Side-chain swaps in a nanobody against human SPTBN5

A phenylalanine on a beta strand marks this site on the target, human spectrin beta chain, non-erythrocytic 5 (SPTBN5). Around it lie aliphatic side chains, an aspartate and a run of serines. The binder is a 123-residue nanobody, and both chains are numbered sequentially, without an antibody scheme. All structures and binding outcomes here are computed, not measured.

Target sequence: TPTMEGSLEFKQHLLPGGRQPSSSSWDSCRGNLQGSSLSLFLDERMAAEKVASIALLDLTGARCERLRGRHGRKHTFSLRLTSGAEILFAAPSEEQAESWWRALGSTAA

Starting nanobody: DVQLVESGGGLVQPGGSLRLSCAASGFWFRVYAVGWFRQAPGKEREFIGGISFRGKDSVYAVSVKGRFTISRDNSKNTLYLQMNSLRPEDTAVYYCAAKTNMSWELPSDYDYWGQGTLVTVSS

Co-folded model of the target and the binder:
Amino acid sequence: TPTMEGSLEFKQHLLPGGRQPSSSSWDSCRGNLQGSSLSLFLDERMAAEKVASIALLDLTGARCERLRGRHGRKHTFSLRLTSGAEILFAAPSEEQAESWWRALGSTAA
Amino acid sequence: DVQLVESGGGLVQPGGSLRLSCAASGFWFRVYAVGWFRQAPGKEREFIGGISFRGKDSVYAVSVKGRFTISRDNSKNTLYLQMNSLRPEDTAVYYCAAKTNMSWELPSDYDYWGQGTLVTVSS
């Protein structure tokens, strides 16, 4: 069973090496946190069937930070990977953003 | 049986335009970020640009920004590269590639590769 799962929006803020992408917008996914890995799936069906993820993020050494209403969304947090990449996430509610932040923070530490 | 097949390469004069296509089969194309790379003879493979799984976001190498446009049509499992204002330096074999992680720029991150299509830009 995953440590945490649920609907998220995400946005690639920084690429590996800390470089900015040419364009960056919010997109939808289903997140699944298992061990030190966060899998992002296209939707709930793909996540339930455990078919190909749209991203697999290694959280070892990552930093997670609450952003509280930045970048055009209200319930946000960021995930900074050791590669220098930074992904922003938005949860459907403040309660869920808090839950994700706690789960990701304890896994990354 | 996973396949990525590039097409549309050929000879074009400097300043010209060319549109490449990459047809995908045998995998869940719509969940993959996809990108274009090129390789001139004797040179390392160069990242040109990539586009996210739904096509909402893109990234381009500085050498092609403003001249090349990447797009995708998930209903046709096809990736496109529109190349405008072509220069002799754009001569290369062009490859499409697909990956599931969020990094666009590293060849080592791509799961599937096409065999390439040759683009020659000369007077």

Each design is made from, and compared with, the baseline: the best sequence so far.

1. Is the N101L variant worth pursuing? Prediction: No, it probably binds worse. In the binder's CDR3, N101 only grazes target I54 and A55. Leucine might seem to suit these nonpolar neighbours, but the variant cannot be placed reliably on the target, and the contacts do not explain why. N101 stays.

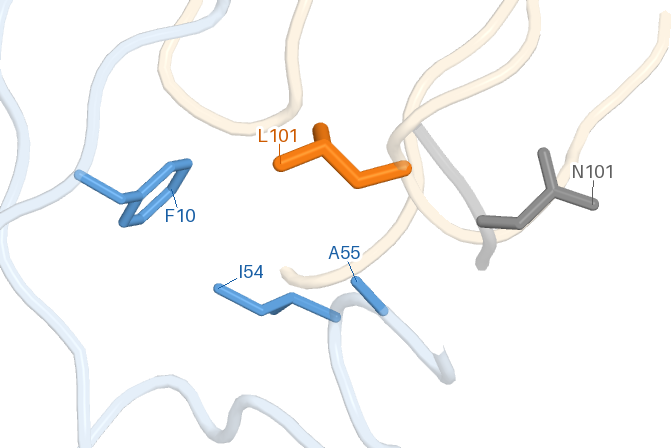
N101L beside target F10, I54 and A55, with the old side chain gray, the new one orange and target residues blue. Dashes in these pictures mark polar contacts in a single prediction; the text counts only contacts that most of the models share.

2. Does R54A+E105W disrupt association with the target? Prediction: Yes, association is weakened. Binder R54, in CDR2, forms a salt bridge with target D27 and a hydrogen bond to the S28 backbone, while E105, in CDR3, pairs with target R19. The model settles on no dependable complex. Losing these charge pairs is a plausible cause, though the swaps cannot be judged separately. The baseline stands.

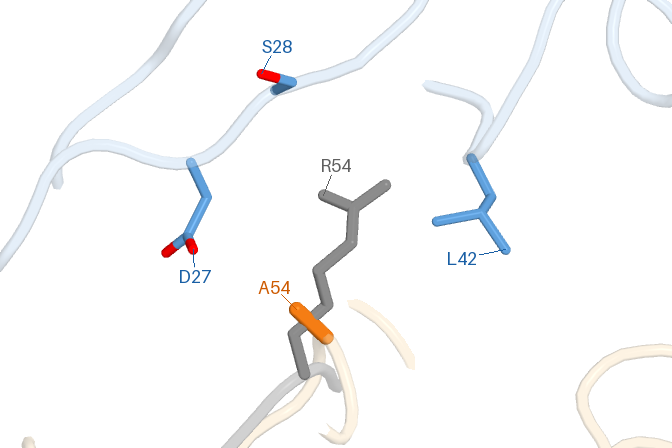
R54A with target D27, S28 and L42.

3. How does V59Y+M102Y affect recognition of the target? Prediction: Recognition suffers. V59 in CDR2 rests against target L15, and M102 in CDR3 occupies a largely nonpolar pocket formed by target F10, Q12, A55, L57 and I87. Where the tyrosines would sit is uncertain. Extra bulk at 59 or a buried hydroxyl at 102 could be responsible, and neither swap is kept.

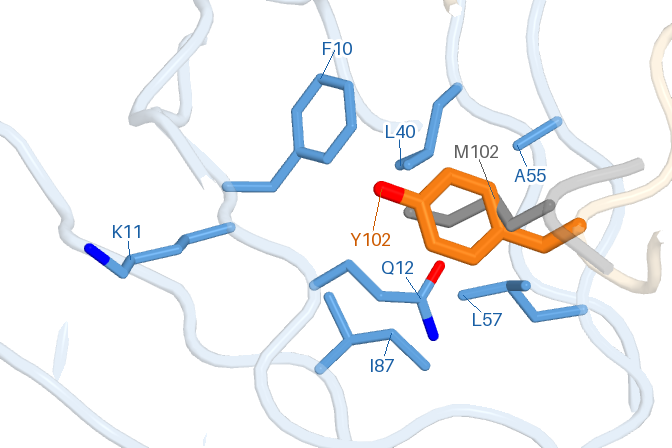
M102Y among target F10, Q12, L40, A55, L57 and I87.

4. Is V31S+M102F likely to gain or lose affinity? Prediction: It is likely to gain affinity. In CDR1, V31 touches target L42, A52 and I54, whereas serine keeps only A52 and hydrogen-bonds to its backbone. Binder F102 meets the same pocket residues as methionine, and its rigid ring may fill the space better. Elsewhere, CDR2 gains hydrogen bonds through R54, K56 and D57 but loses those of the S58 backbone. Neither swap can take sole credit, and both enter the baseline.

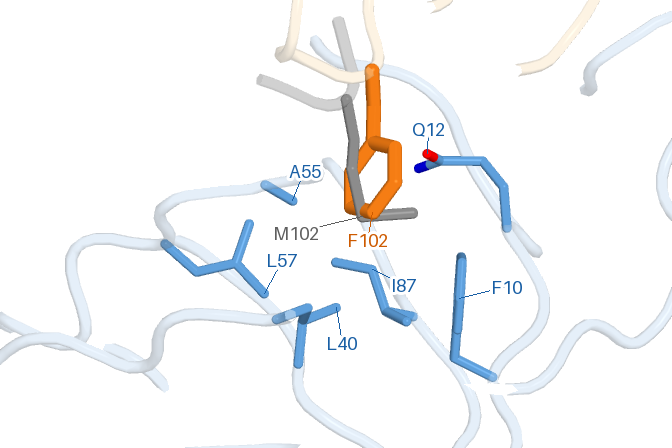
M102F among target F10, Q12, L40, A55, L57 and I87.

5. How does F53M+D57Y look for binding? Prediction: Poor; binding deteriorates sharply. Both positions are in CDR2, where F53 lies against target F10, D27, L42 and I54, and D57 hydrogen-bonds along target S23, S24 and S25. No convincing arrangement emerges for the variant. Methionine may be a poor substitute for a ring beside F10, or tyrosine may be too long for the space by the serines. Both are dropped.

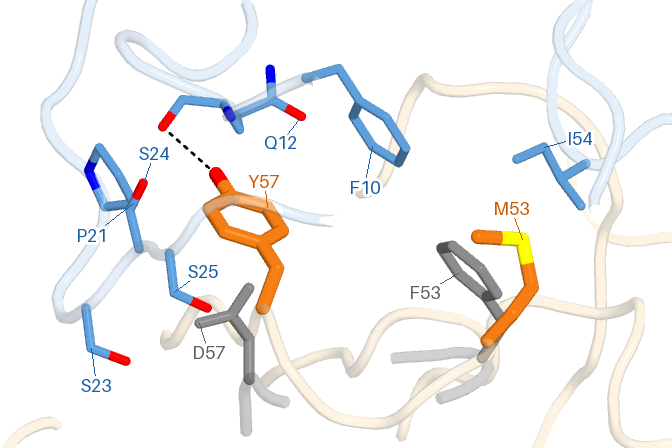
F53M+D57Y with target F10, Q12, S23, S24, S25 and I54.

6. Does R30Y+S31I impair binding? Prediction: Yes, severely. In CDR1, R30 leans on target L42 and S31 bonds to the target A52 backbone. Isoleucine has no hydroxyl for that bond, but neither does the earlier valine, so crowding by isoleucine or tyrosine may also matter. Without a trustworthy model of the complex, this remains a guess. The baseline is unchanged.

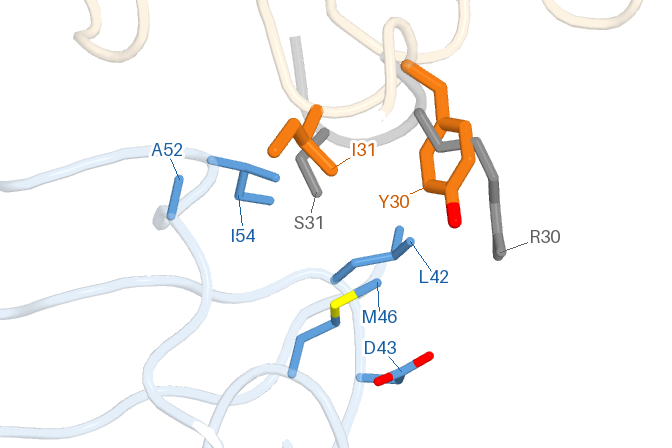
R30Y+S31I with target L42, D43, M46, A52 and I54.

7. Is the R30K+F53W variant worth pursuing? Prediction: Yes, it binds far better. Binder K30 trades arginine's contact with target L42 for a salt bridge to D43 and contact with the helical M46. Binder W53 keeps target F10, L42 and I54 but leaves D27, and its broader ring may cover this nonpolar patch more fully. New backbone hydrogen bonds run from binder K56 to target S25 and from binder N101 to target I54, although some bonding to target W26 and S28 is lost. Both swaps are carried forward, their separate contributions unknown.

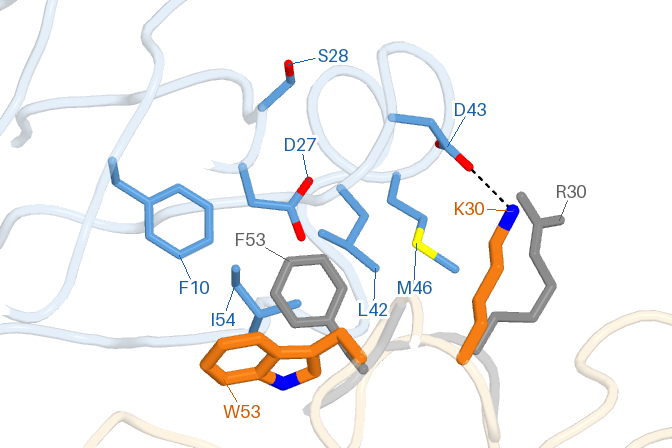
R30K+F53W with target F10, D27, L42, D43, M46 and I54.

8. Does R54H disrupt association? Prediction: Yes, association is badly disrupted. Binder R54 pairs with target D27 and hydrogen-bonds to the backbone at S28 and L42. Histidine is shorter and mostly neutral, and the variant finds no clear binding position. Together with the loss in design 2, this single swap suggests that arginine's reach and charge matter here. R54 stays.

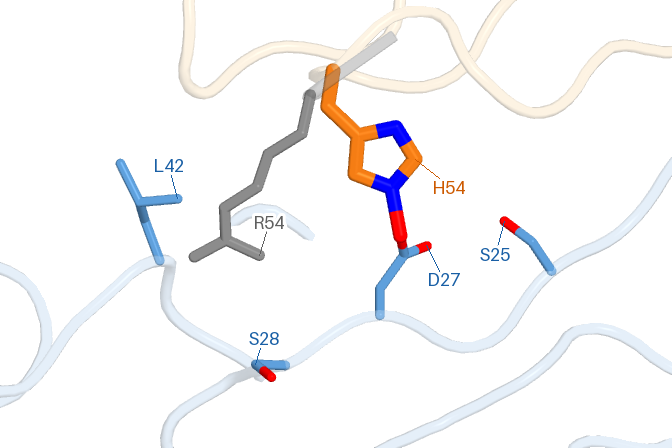
R54H with target S25, D27, S28 and L42.

9. What does K30R+W104M do to recognition? Prediction: Recognition suffers greatly. Binder K30 engages target D43 and M46, while W104 in CDR3 has no persistent partner in this baseline. The variant's placement is unresolved, and the contacts explain little, since arginine keeps the positive charge. Lysine's shape may fit better, or tryptophan may support the CDR3 loop. Neither swap is retained.

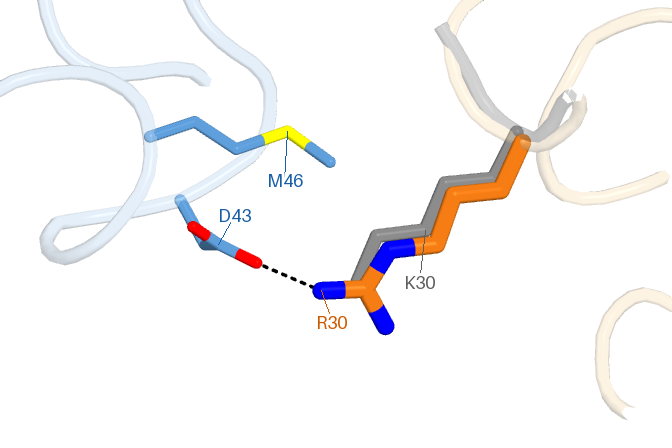
K30R with target D43 and M46.

10. Is K30R+F102Y likely to gain or lose affinity? Prediction: It is likely to lose a great deal. Binder F102 sits among target F10, Q12, L40, A55, L57 and I87, where tyrosine's hydroxyl could be costly to bury. That would fit design 3, but there is no reliable structure to check. K30R also alters the partner of target D43 and appears in design 9, so either swap could be responsible. The baseline holds.

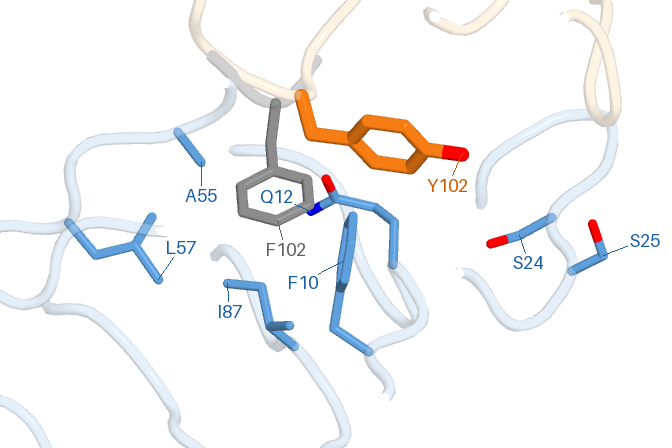
F102Y with target F10, Q12, A55, L57 and I87.

11. How does D57H look for binding? Prediction: Promising; binding improves greatly. Binder D57 bonds along target S23 to S25, whereas histidine lies against target F10, K11, Q12 and S24 and hydrogen-bonds to the Q12 backbone. CDR2 also gains backbone pairing, K56 with target S25 and S58 with target S22 and S23. The compact ring may let the chains align more closely, apparently outweighing the lost salt bridges from binder K30 to target D43 and binder K56 to target D27. H57 joins the baseline.

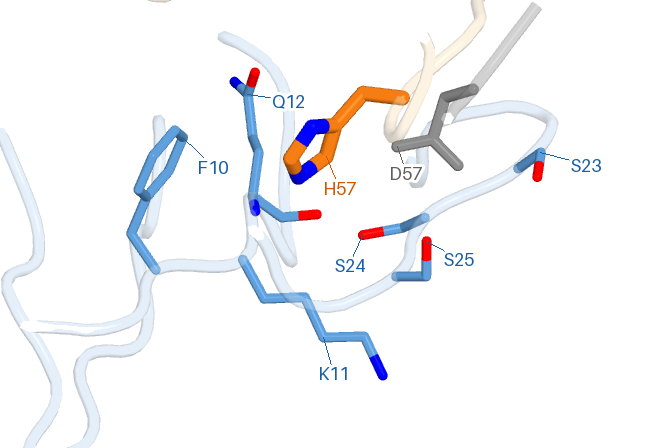
D57H with target F10, K11, Q12, S23, S24 and S25.

12. Does N101M impair binding? Prediction: Yes, by a wide margin. Binder N101 now pairs backbones with target I54, touches A55 and hydrogen-bonds to the L56 backbone. Methionine keeps only the A55 contact. CDR1 also shifts from target A52 toward R45 and M46. Given the probable loss with leucine, a small polar side chain seems to suit this strand's exposed backbone. N101 remains.

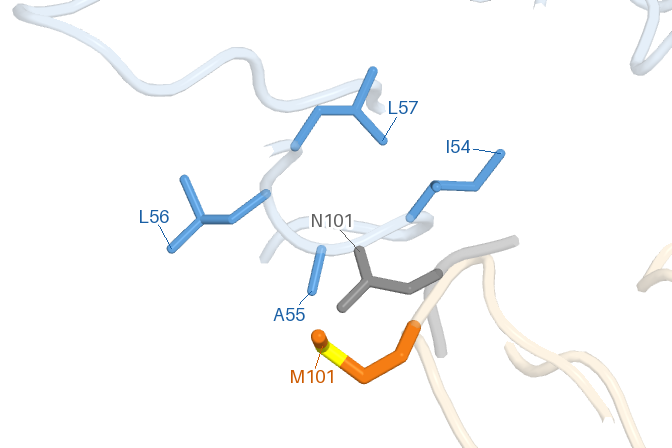
N101M with target I54, A55, L56 and L57.

13. Is the K56H+F102R variant worth pursuing? Prediction: No, it binds far worse. K56 in CDR2 pairs backbones with target S25 and rests against D27, while binder F102 fills the nonpolar pocket. No well-defined complex results. Burying arginine's charge is a likely penalty, though histidine at 56 may contribute. Both swaps are set aside.

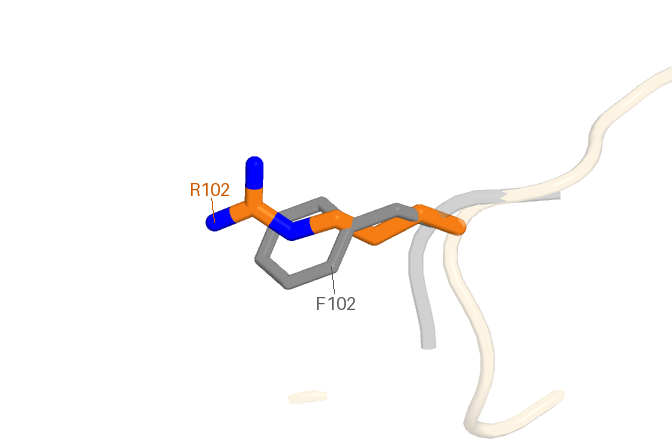
F102R, with the old binder laid onto the new pose and no target residue close enough to draw.

14. Does S103L disrupt association? Prediction: Yes, association is weakened. S103 in CDR3 just brushes target P16, and leucine only skims Q12, L15 and P16. Binder W104 gains contact with target L15 and P16, but binder F102 and W104 lose their hydrogen bonds to target Q12, and binder T100 leaves target I54. The larger side chain may nudge the loop out of position. S103 stays.

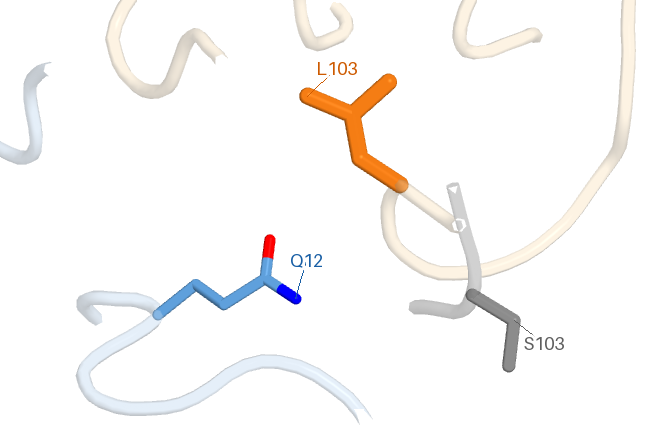
S103L near target Q12, with the old binder laid onto the new pose.

The best of the series is design 11, which carries R30K+V31S+F53W+D57H+M102F and is predicted to bind far better than the start.

Final nanobody: DVQLVESGGGLVQPGGSLRLSCAASGFWFKSYAVGWFRQAPGKEREFIGGISWRGKHSVYAVSVKGRFTISRDNSKNTLYLQMNSLRPEDTAVYYCAAKTNFSWELPSDYDYWGQGTLVTVSS

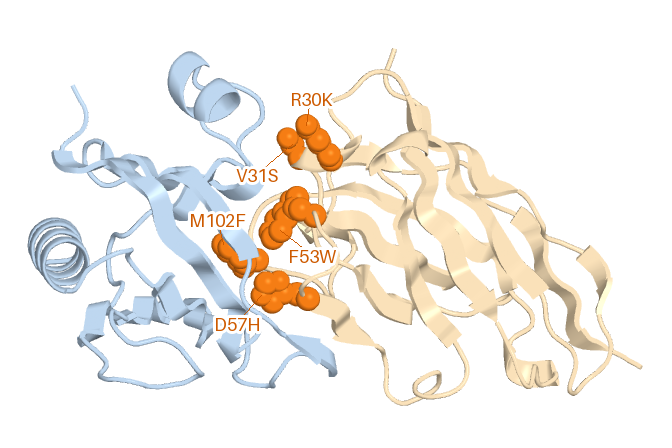
The final complex, with the target pale blue, the binder pale orange and side chains that differ from the start as orange spheres.

The predictions favor a binder whose CDR2 and CDR3 surround target F10 with rings: tryptophan at 53 over the I54 patch, histidine at 57 beside Q12, and phenylalanine at 102 in the nonpolar pocket. Of these, only histidine is tested alone. They also favor arginine at 54 for target D27, asparagine at 101 for the strand backbone, and CDR2 backbone pairing along the target's serines. Lysine at 30, serine at 31, tryptophan at 104 and glutamate at 105 have support only from combined swaps.

The same predictions argue against shortening or neutralising the side chain at binder position 54, placing nonpolar side chains at 101, or enlarging 103 to leucine. Less directly, they discourage a hydroxyl or charge at 102 and bulky hydrophobic residues at 30 and 31.